The target is a GyrI-like domain-containing protein from Bacillales.

Target sequence: MNYKIEEKQAFEMFGVSTLVNADDENPFIEIPAFWTRCISDGTVNRIRTVAGLGDTSQIHGVLYNKKQENLSYMIGYFLPQSGLPDGFEKLQIPPQTYAIFSTGLYADGQSNIQDFWKRIWGEWFPSSNYESANGPELEMTYDRGNNMYEMEIWIPVVKKFGS

Starting binder sequence: GVRELYERFQRQGDAGGEELLAEALAELREEAAEYASDPNREIREIGRFFANFLNSVEANAKSVESALRALVIQADVHDEEVDRVRANQ

Predicted structure:
């Protein structure tokens, strides 16, 4: 699995959030449904517009406030220099050390992000010297040109004791 | 539709479940391709997202039952949202 460890300073995001039931497979259902509604009701396009992005620019997801029974999920982007746009929520991302996992390049319609998450938790973490830290996790999506895309999953980490 | 396939799975149990899932995925892929060709940009974006979701379900579902359940829910959401966009044209 392709990964790197990076320290990042704090930054801010804006967007819209929903509360997701974290039990079992519920995020697998609820998060895709949230994306679809935000695409269809114009929210994703509004985010692009107020962030100064093009019509097809990719925007990001954030998993935060993770608790035993639920989590919050934001569809959003980096906070503009002009401040928080009307009608959106702001989210402070603290300074964190991340394990950053890349899917590599994939063609439009060919992503498999849920398998990628499953392999990170089921394969990478158990064999690593790291454990998940308590903090926001990011799903970053990048347009790499020529109808090719790349996703990164950013997970805050700390080294295990005795490693 | 996909709901009817899920209801057949619930009656049959595990026997033939993979065939029902393959049928549901084929039906929804055809629908996603139709959306991706729509003259409306928002419907095209919904179609591309739907295609990615279908790939994830095919690759990752823990069981045929959980896959069919996820497909029913997401297909209903997609149909409602496409109808909303078309009603606003």
């Amino acid at each position: 699995m392709n990964y790197k460890i990076e320290e990042k300073q704090a930054f801010e995001m804006f967007g819209v959030s929903t509360l997701v039931n974290a039990d079992d497979e519920n995020p697998f259902i609820e998060i895709p449904a949230f994306w679809t509604r935000c695409i269809s009701d114009g929210t994703v396009n509004r985010i692009r517009t107020v962030a100064g992005l093009g019509d097809t620019s990719q925007i990001h997801g954030v998993l935060y406030n993770k608790k035993q029974e639920n989590l919050s999920y934001m569809i959003g982007y980096f906070l503009p220099q002009s401040g928080l746009p009307d009608g959106f929520e702001k989210l402070q991302i603290p300074p964190q050390t991340y394990a950053i996992f890349s899917t590599g390049l994939y063609a439009d319609g060919q992503s498999n992000i849920q398998d990628f998450w499953k392999r990170i938790w089921g394969e990478w973490f158990p064999s690593s010297n790291y454990e998940s830290a308590n903090g926001p996790e990011l799903e970053m999506t990048y347009d790499r040109g020529n109808n090719m895309y790349e996703m990164e999953i950013w997970i805050p980490v700390v080294k295990k004791f005795g490693s | 539709g996909v709901r009817e396939l899920y209801e057949r799975f619930q009656r049959q149990g595990d026997a033939g479940g993979e065939e029902l899932l393959a049928e549901a995925l084929a039906e929804l892929r055809e629908e996603a391709a139709e959306y991706a060709s729509d003259p409306n940009r928002e419907i095209r974006e919904i179609g591309r997202f739907f295609a990615n979701f279908l790939n994830s379900v095919e690759a990752n579902a823990k069981s045929v039952e959980s896959a069919l359940r996820a497909l029913v829910i997401q297909a209903d959401v997609h149909d409602e949202e496409v109808d909303r966009v078309r009603a606003n044209q």

All structures and binding changes described here are computed predictions, not measurements.

Predicted binding to the target, given A36R, rises sharply. Ala36, on the binder's helix 2, has no stable contact with the target. Arginine reaches the target's loop residue Asp108, forming a salt bridge and a hydrogen bond to its backbone, while binder Arg48 gains a hydrogen bond to target Tyr149. A long, positive side chain appears to suit this acidic spot. A36R is carried forward.

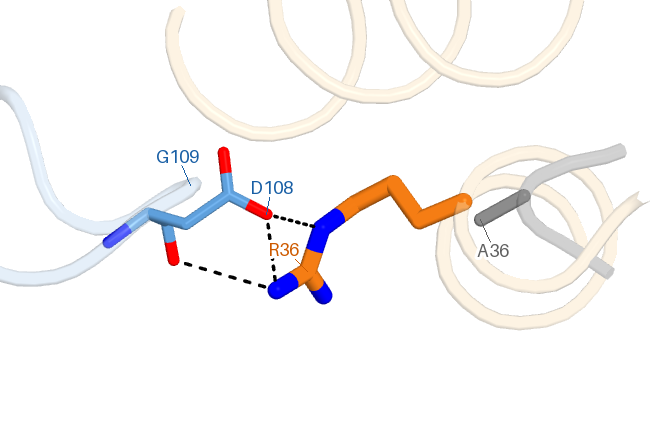
A36R beside target Asp108 and Gly109, with the old side chain in gray, the new one in orange and target residues in blue. Dashes in these pictures mark polar contacts in a single prediction; a bond that most other predictions lack is treated as absent in the text.

What the N52L+A59N+Q74W variant does to predicted binding, relative to the best design so far, is reduce it greatly. On binder helix 3, Asn52 hydrogen-bonds to the backbone of target Gln110 and Ser111. Leucine's side chain cannot do this and lies against target Ile113 instead. Binder Asn59 finds no lasting partner, and Trp74, on helix 4, rests on target Ile29 and Ala33. The lost hydrogen bonds are a plausible cause, though the substitutions are not separated.

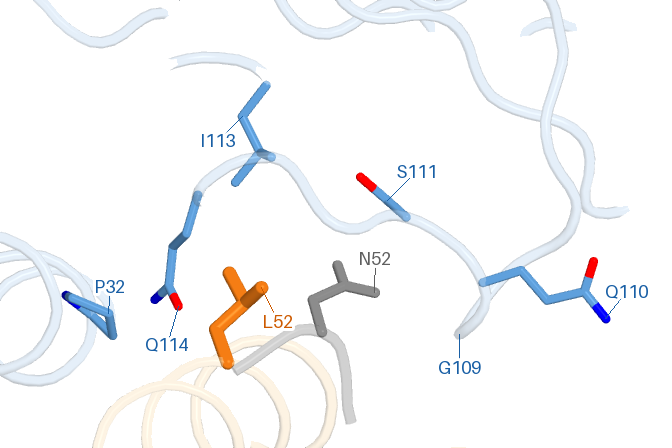
N52L with target Pro32, Gly109, Gln110, Ser111, Ile113 and Gln114.

The thing to know about R41P+F49A+N52R is that it greatly weakens the modelled interaction. All three sit on binder helix 3. Proline gives up Arg41's hydrogen bonds to target Asn45 and Asp55, alanine loses Phe49's packing against target Trp35 and Ile39, and Arg52 leaves the target loop and only grazes Ile39. The binder shifts its position, and no single substitution can be blamed.

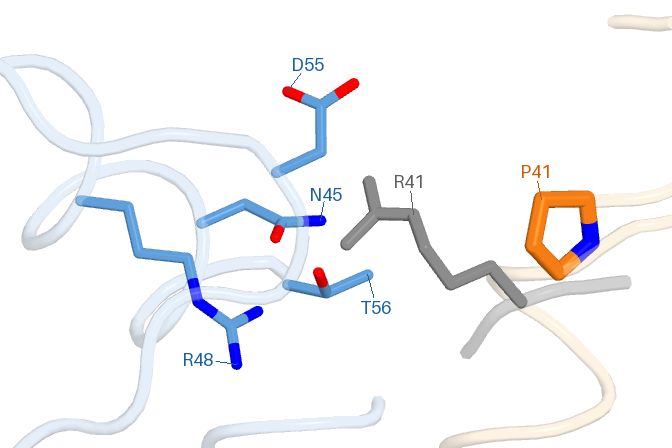
R41P with target Asn45, Arg48, Asp55 and Thr56.

Here is the call for R48D: predicted binding is far down. Binder Arg48, on helix 3, forms a salt bridge with target Asp108 and a hydrogen bond with target Tyr149. Aspartate is shorter and would bring a negative charge toward Asp108. Repulsion is a reasonable inference, but this variant cannot be placed reliably on the target, so its contacts are unknown.

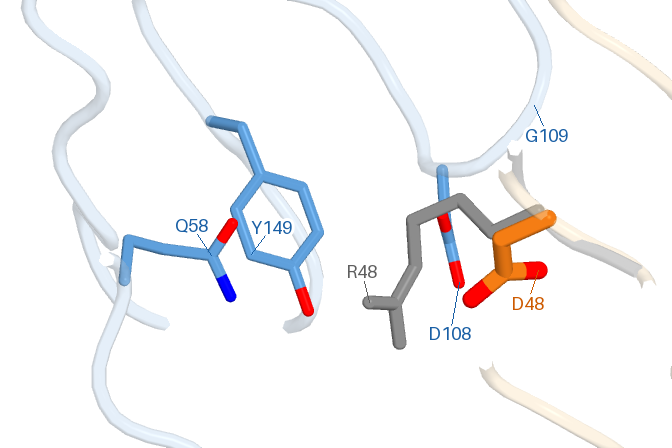
R48D with target Gln58, Asp108, Gly109 and Tyr149.

Modelling suggests that, with N52H, the binder loses much of its affinity. Histidine still hydrogen-bonds to target Ser111, but asparagine's bonds to the backbone of target Gln110 and Ser111 disappear, as does the bond from binder Arg48 to target Tyr149. Polarity alone seems insufficient here. Hydrogen bonds are directional, and the small amide probably fits this loop in a way the ring cannot.

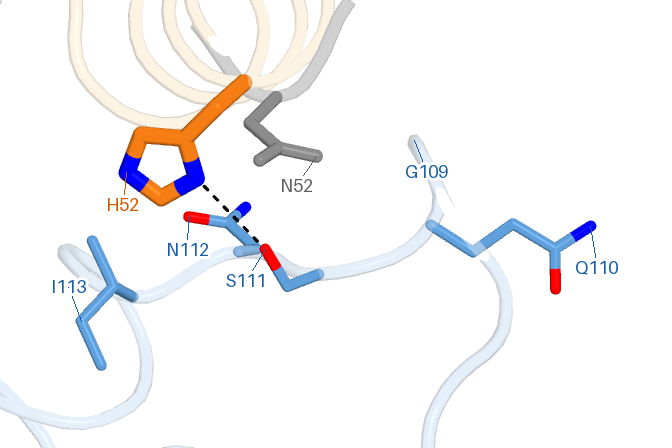
N52H beside the target stretch from Gly109 to Ile113.

For the F49Y variant, the predicted affinity declines. Tyrosine lies against target Trp35 and Ile39 just as phenylalanine does, and binder Ile46 adds a contact with target Ser40, so the contacts do not explain the loss. One possibility is that the added hydroxyl is costly to bury against a nonpolar patch.

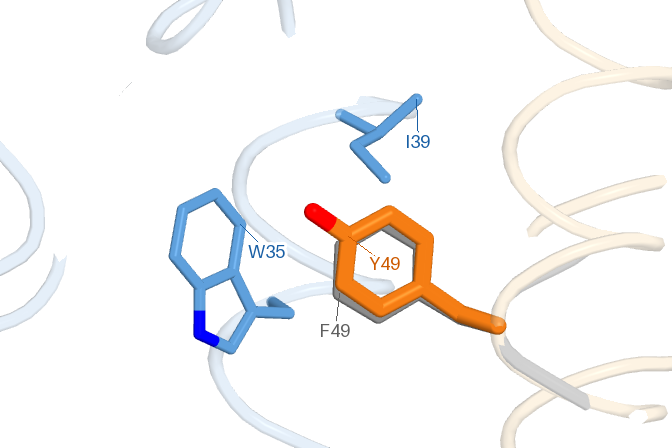
F49Y with target Trp35 and Ile39.

Given E81A, predicted binding to the target rises. Glu81, on binder helix 4, contacts target Thr36 and Arg37 and hydrogen-bonds to target Ser40. Alanine only brushes this helix, while binder Arg84 now settles against target Ser40 and Asp41. The smaller, neutral residue may make room for that approach, or avoid the cost of partly burying a charge. E81A joins A36R in the best design so far.

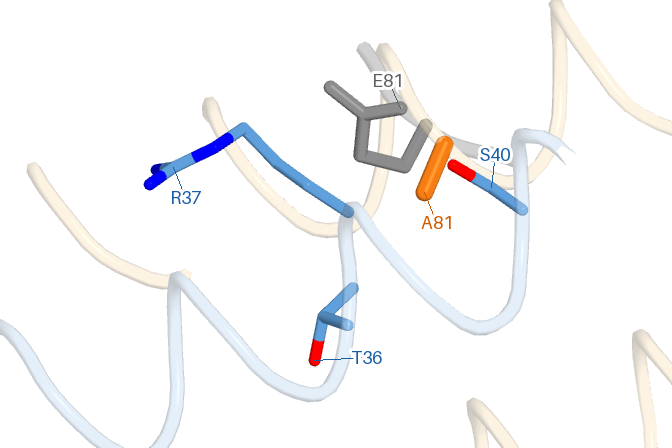
E81A with target Thr36, Arg37 and Ser40.

What N52H+I73V+A81T does to modelled binding is reduce it severely. His52 trades asparagine's hydrogen bonds to the target loop for contact with target Pro32. On binder helix 4, Val73 loses a faint contact with target Ile29, and Thr81 meets target Ser40. The binder as a whole sits differently. Since N52H alone is very damaging, it probably contributes, while the effects of the other substitutions remain unresolved.

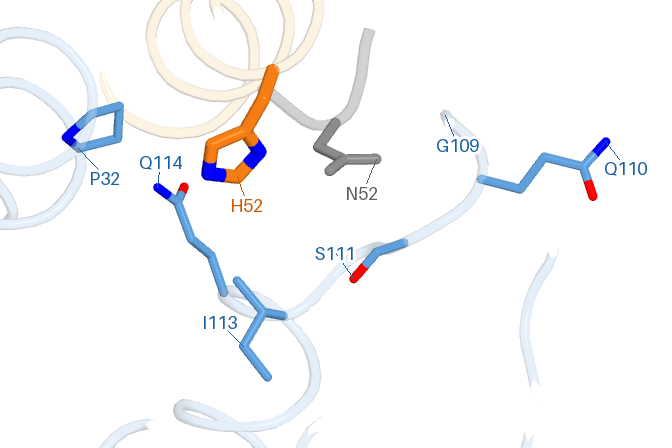
N52H with target Pro32, Gly109, Gln110, Ser111, Ile113 and Gln114.

The thing to know about R36Y is that it weakens the predicted interaction. Tyrosine still reaches the target loop, lying against Asp108 and Gly109 and hydrogen-bonding to the Gly109 backbone. Being neutral, however, it cannot keep the salt bridge to Asp108. This suggests that arginine's charge matters at binder position 36, beyond its reach.

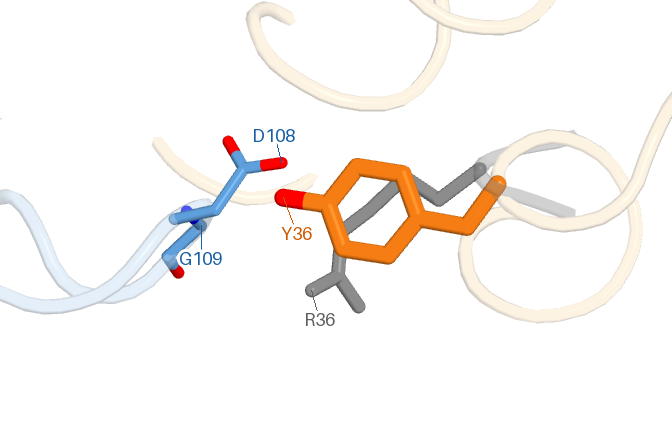
R36Y with target Asp108 and Gly109.

The call for F53Q is that computed binding is down. Phe53, on binder helix 3, covers target Ile29 and Pro32. Glutamine keeps the Pro32 contact and hydrogen-bonds to the backbone of target Phe28, but lets go of Ile29. The salt bridge from binder Arg48 to target Asp108 also disappears. The nonpolar ring likely suits this surface better and may help hold its neighbors in place.

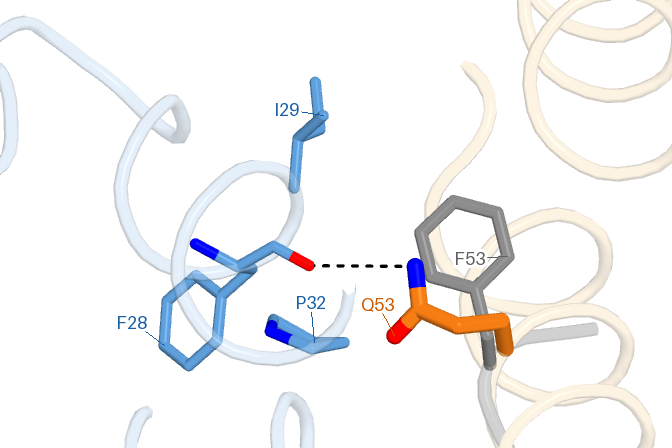
F53Q with target Phe28, Ile29 and Pro32.

Modelling suggests that R48Y costs the binder a great deal of affinity. Arginine's links to target Asp108 and Tyr149 give way to glancing contacts with target Tyr106, Ser111, Thr141 and Met151. Binder Ala51 and Asn52 also lose their packing against target Gly109. Taken with R48D, this points to a need for positive charge at binder position 48, which bulk does not replace.

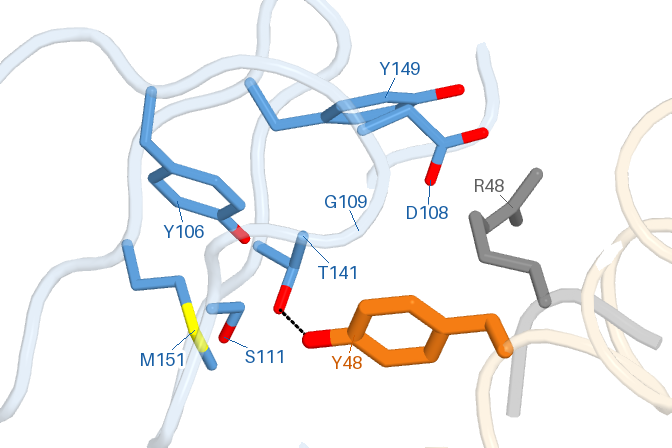
R48Y with target Tyr106, Asp108, Ser111, Thr141, Tyr149 and Met151.

For the R41N+F49V+H78V variant, the predicted affinity improves. Binder Asn41 hydrogen-bonds to the backbone of target Asp55, which Arg41 merely rests against in the best design so far. Val49 keeps contact with target Trp35 and exchanges target Ile39 for Pro32, while binder Glu42 picks up Ile39. On helix 4, Val78 gives up histidine's hydrogen bond to target Thr36. A compact nonpolar residue may suit position 49, but the gain belongs to the set, and all three substitutions are carried forward.

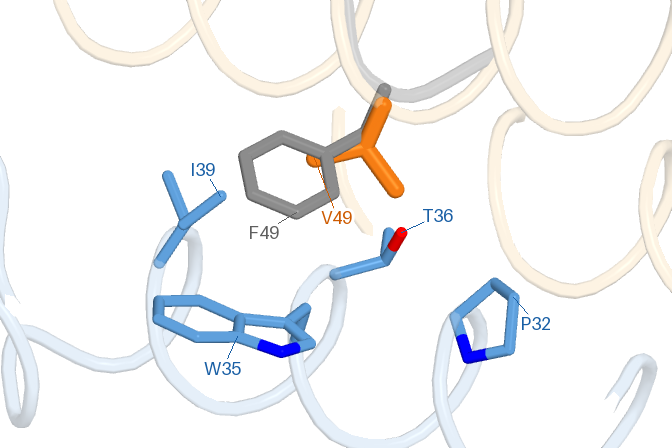
F49V with target Pro32, Trp35, Thr36 and Ile39.

Predicted binding, given N60K, stays about level. Asn60, on binder helix 3, touches target Gln114 and hydrogen-bonds to target Lys118. Lysine lies against target Phe28 instead, as do binder Phe53 and Val57. The contacts gained may roughly offset those lost. The best design so far keeps Asn60.

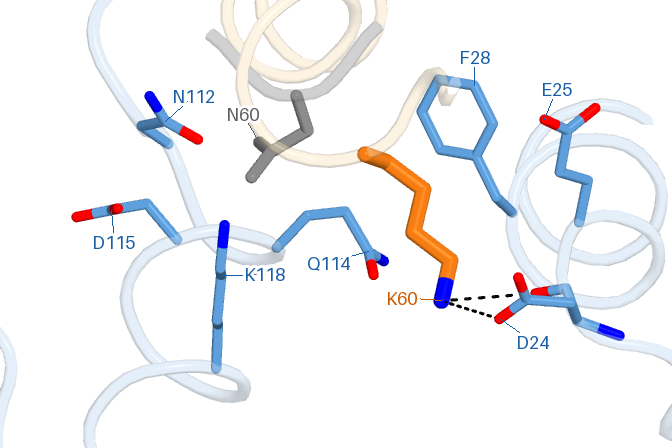
N60K with nearby target residues, including Phe28, Gln114 and Lys118.

What R36Y+I46R+R48A does to expected binding is reduce it steeply. Both binder salt bridges to target Asp108 vanish: Tyr36 offers a hydrogen bond in place of one, and Ala48 makes no lasting contact. On helix 3, Arg46 replaces isoleucine's packing against target Thr36 and Ile39 with hydrogen bonds to the backbone of target Ile39 and Ser40, and the binder moves. Losing the charges around Asp108 is a likely cause, although I46R cannot be judged separately.

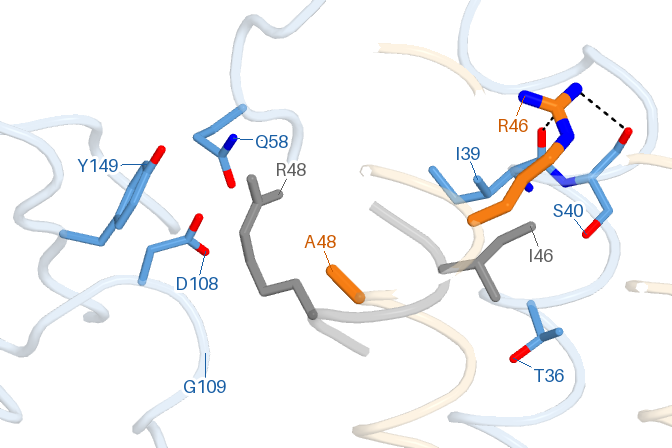
I46R and R48A with target Thr36, Ile39, Ser40, Asp108 and Tyr149.

The thing to know about E45S is that it leaves the predicted interaction essentially alone. Glu45, on binder helix 3, lies against target Ile39 and forms a salt bridge with the target's own Arg48. Serine keeps the Ile39 contact without the bridge. That ion pair apparently adds little, perhaps because water competes well for both charges. The substitution is not carried forward.

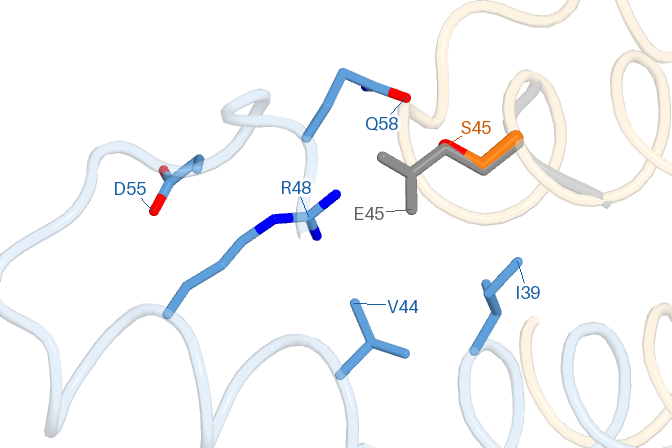
E45S with target Ile39, Val44, Arg48, Asp55 and Gln58.

Here is the call for E42L+R48K+I73E: predicted binding is roughly flat. Binder Lys48 preserves the salt bridge to target Asp108 but loses target Tyr149. Leu42, on helix 3, stays against target Ile39 without glutamate's hydrogen bond to target Asn45, and Glu73, like isoleucine, only skims target Ile29. The result fits the idea that charge is what matters most at position 48, though the substitutions could mask one another. None is kept.

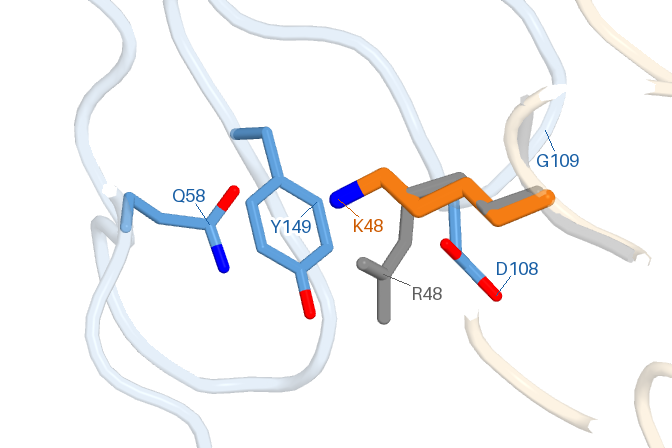
R48K with target Gln58, Asp108, Gly109 and Tyr149.

The best design overall is A36R+R41N+F49V+H78V+E81A. It is predicted to bind far better than the starting binder, and its interface is modelled with confidence.

Final binder sequence: GVRELYERFQRQGDAGGEELLAEALAELREEAAEYRSDPNNEIREIGRVFANFLNSVEANAKSVESALRALVIQADVVDEAVDRVRANQ

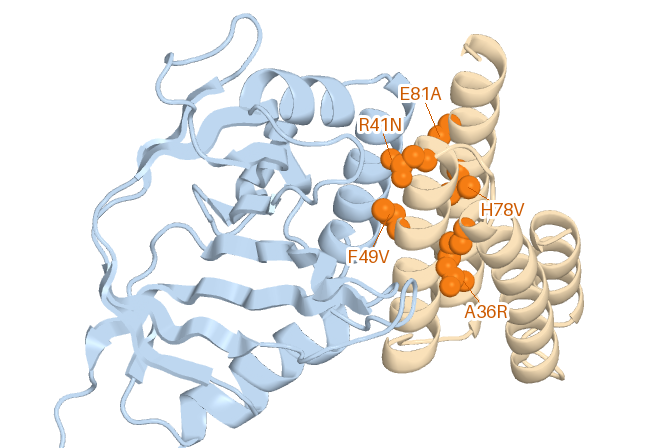
The whole final complex, with the target in pale blue, the binder in pale orange and side chains that differ from the start as orange spheres.

Against this target, the predictions favor above all a binder that engages the loop from Asp108 to Ser111. That means long, positive side chains near target Asp108: arginine at binder position 36, and arginine or possibly lysine at 48. It also means asparagine at binder position 52, to hydrogen-bond with the loop's backbone.

For the target's nonpolar surface at Ile29, Pro32, Trp35 and Ile39, the predictions favor hydrophobic partners. The best design supplies Phe53, Ile46 and Val49, with the valine supported only in combination with Asn41 and Val78. At binder position 81, facing target Ser40, small, neutral alanine is preferred to glutamate. Binder positions 45 and 60 appear more forgiving, accepting serine and lysine respectively.

The changes to avoid, according to the predictions, are removing the positive charge at binder position 36 or 48, replacing Asn52 even with another polar residue, and adding polar groups at 49 or 53.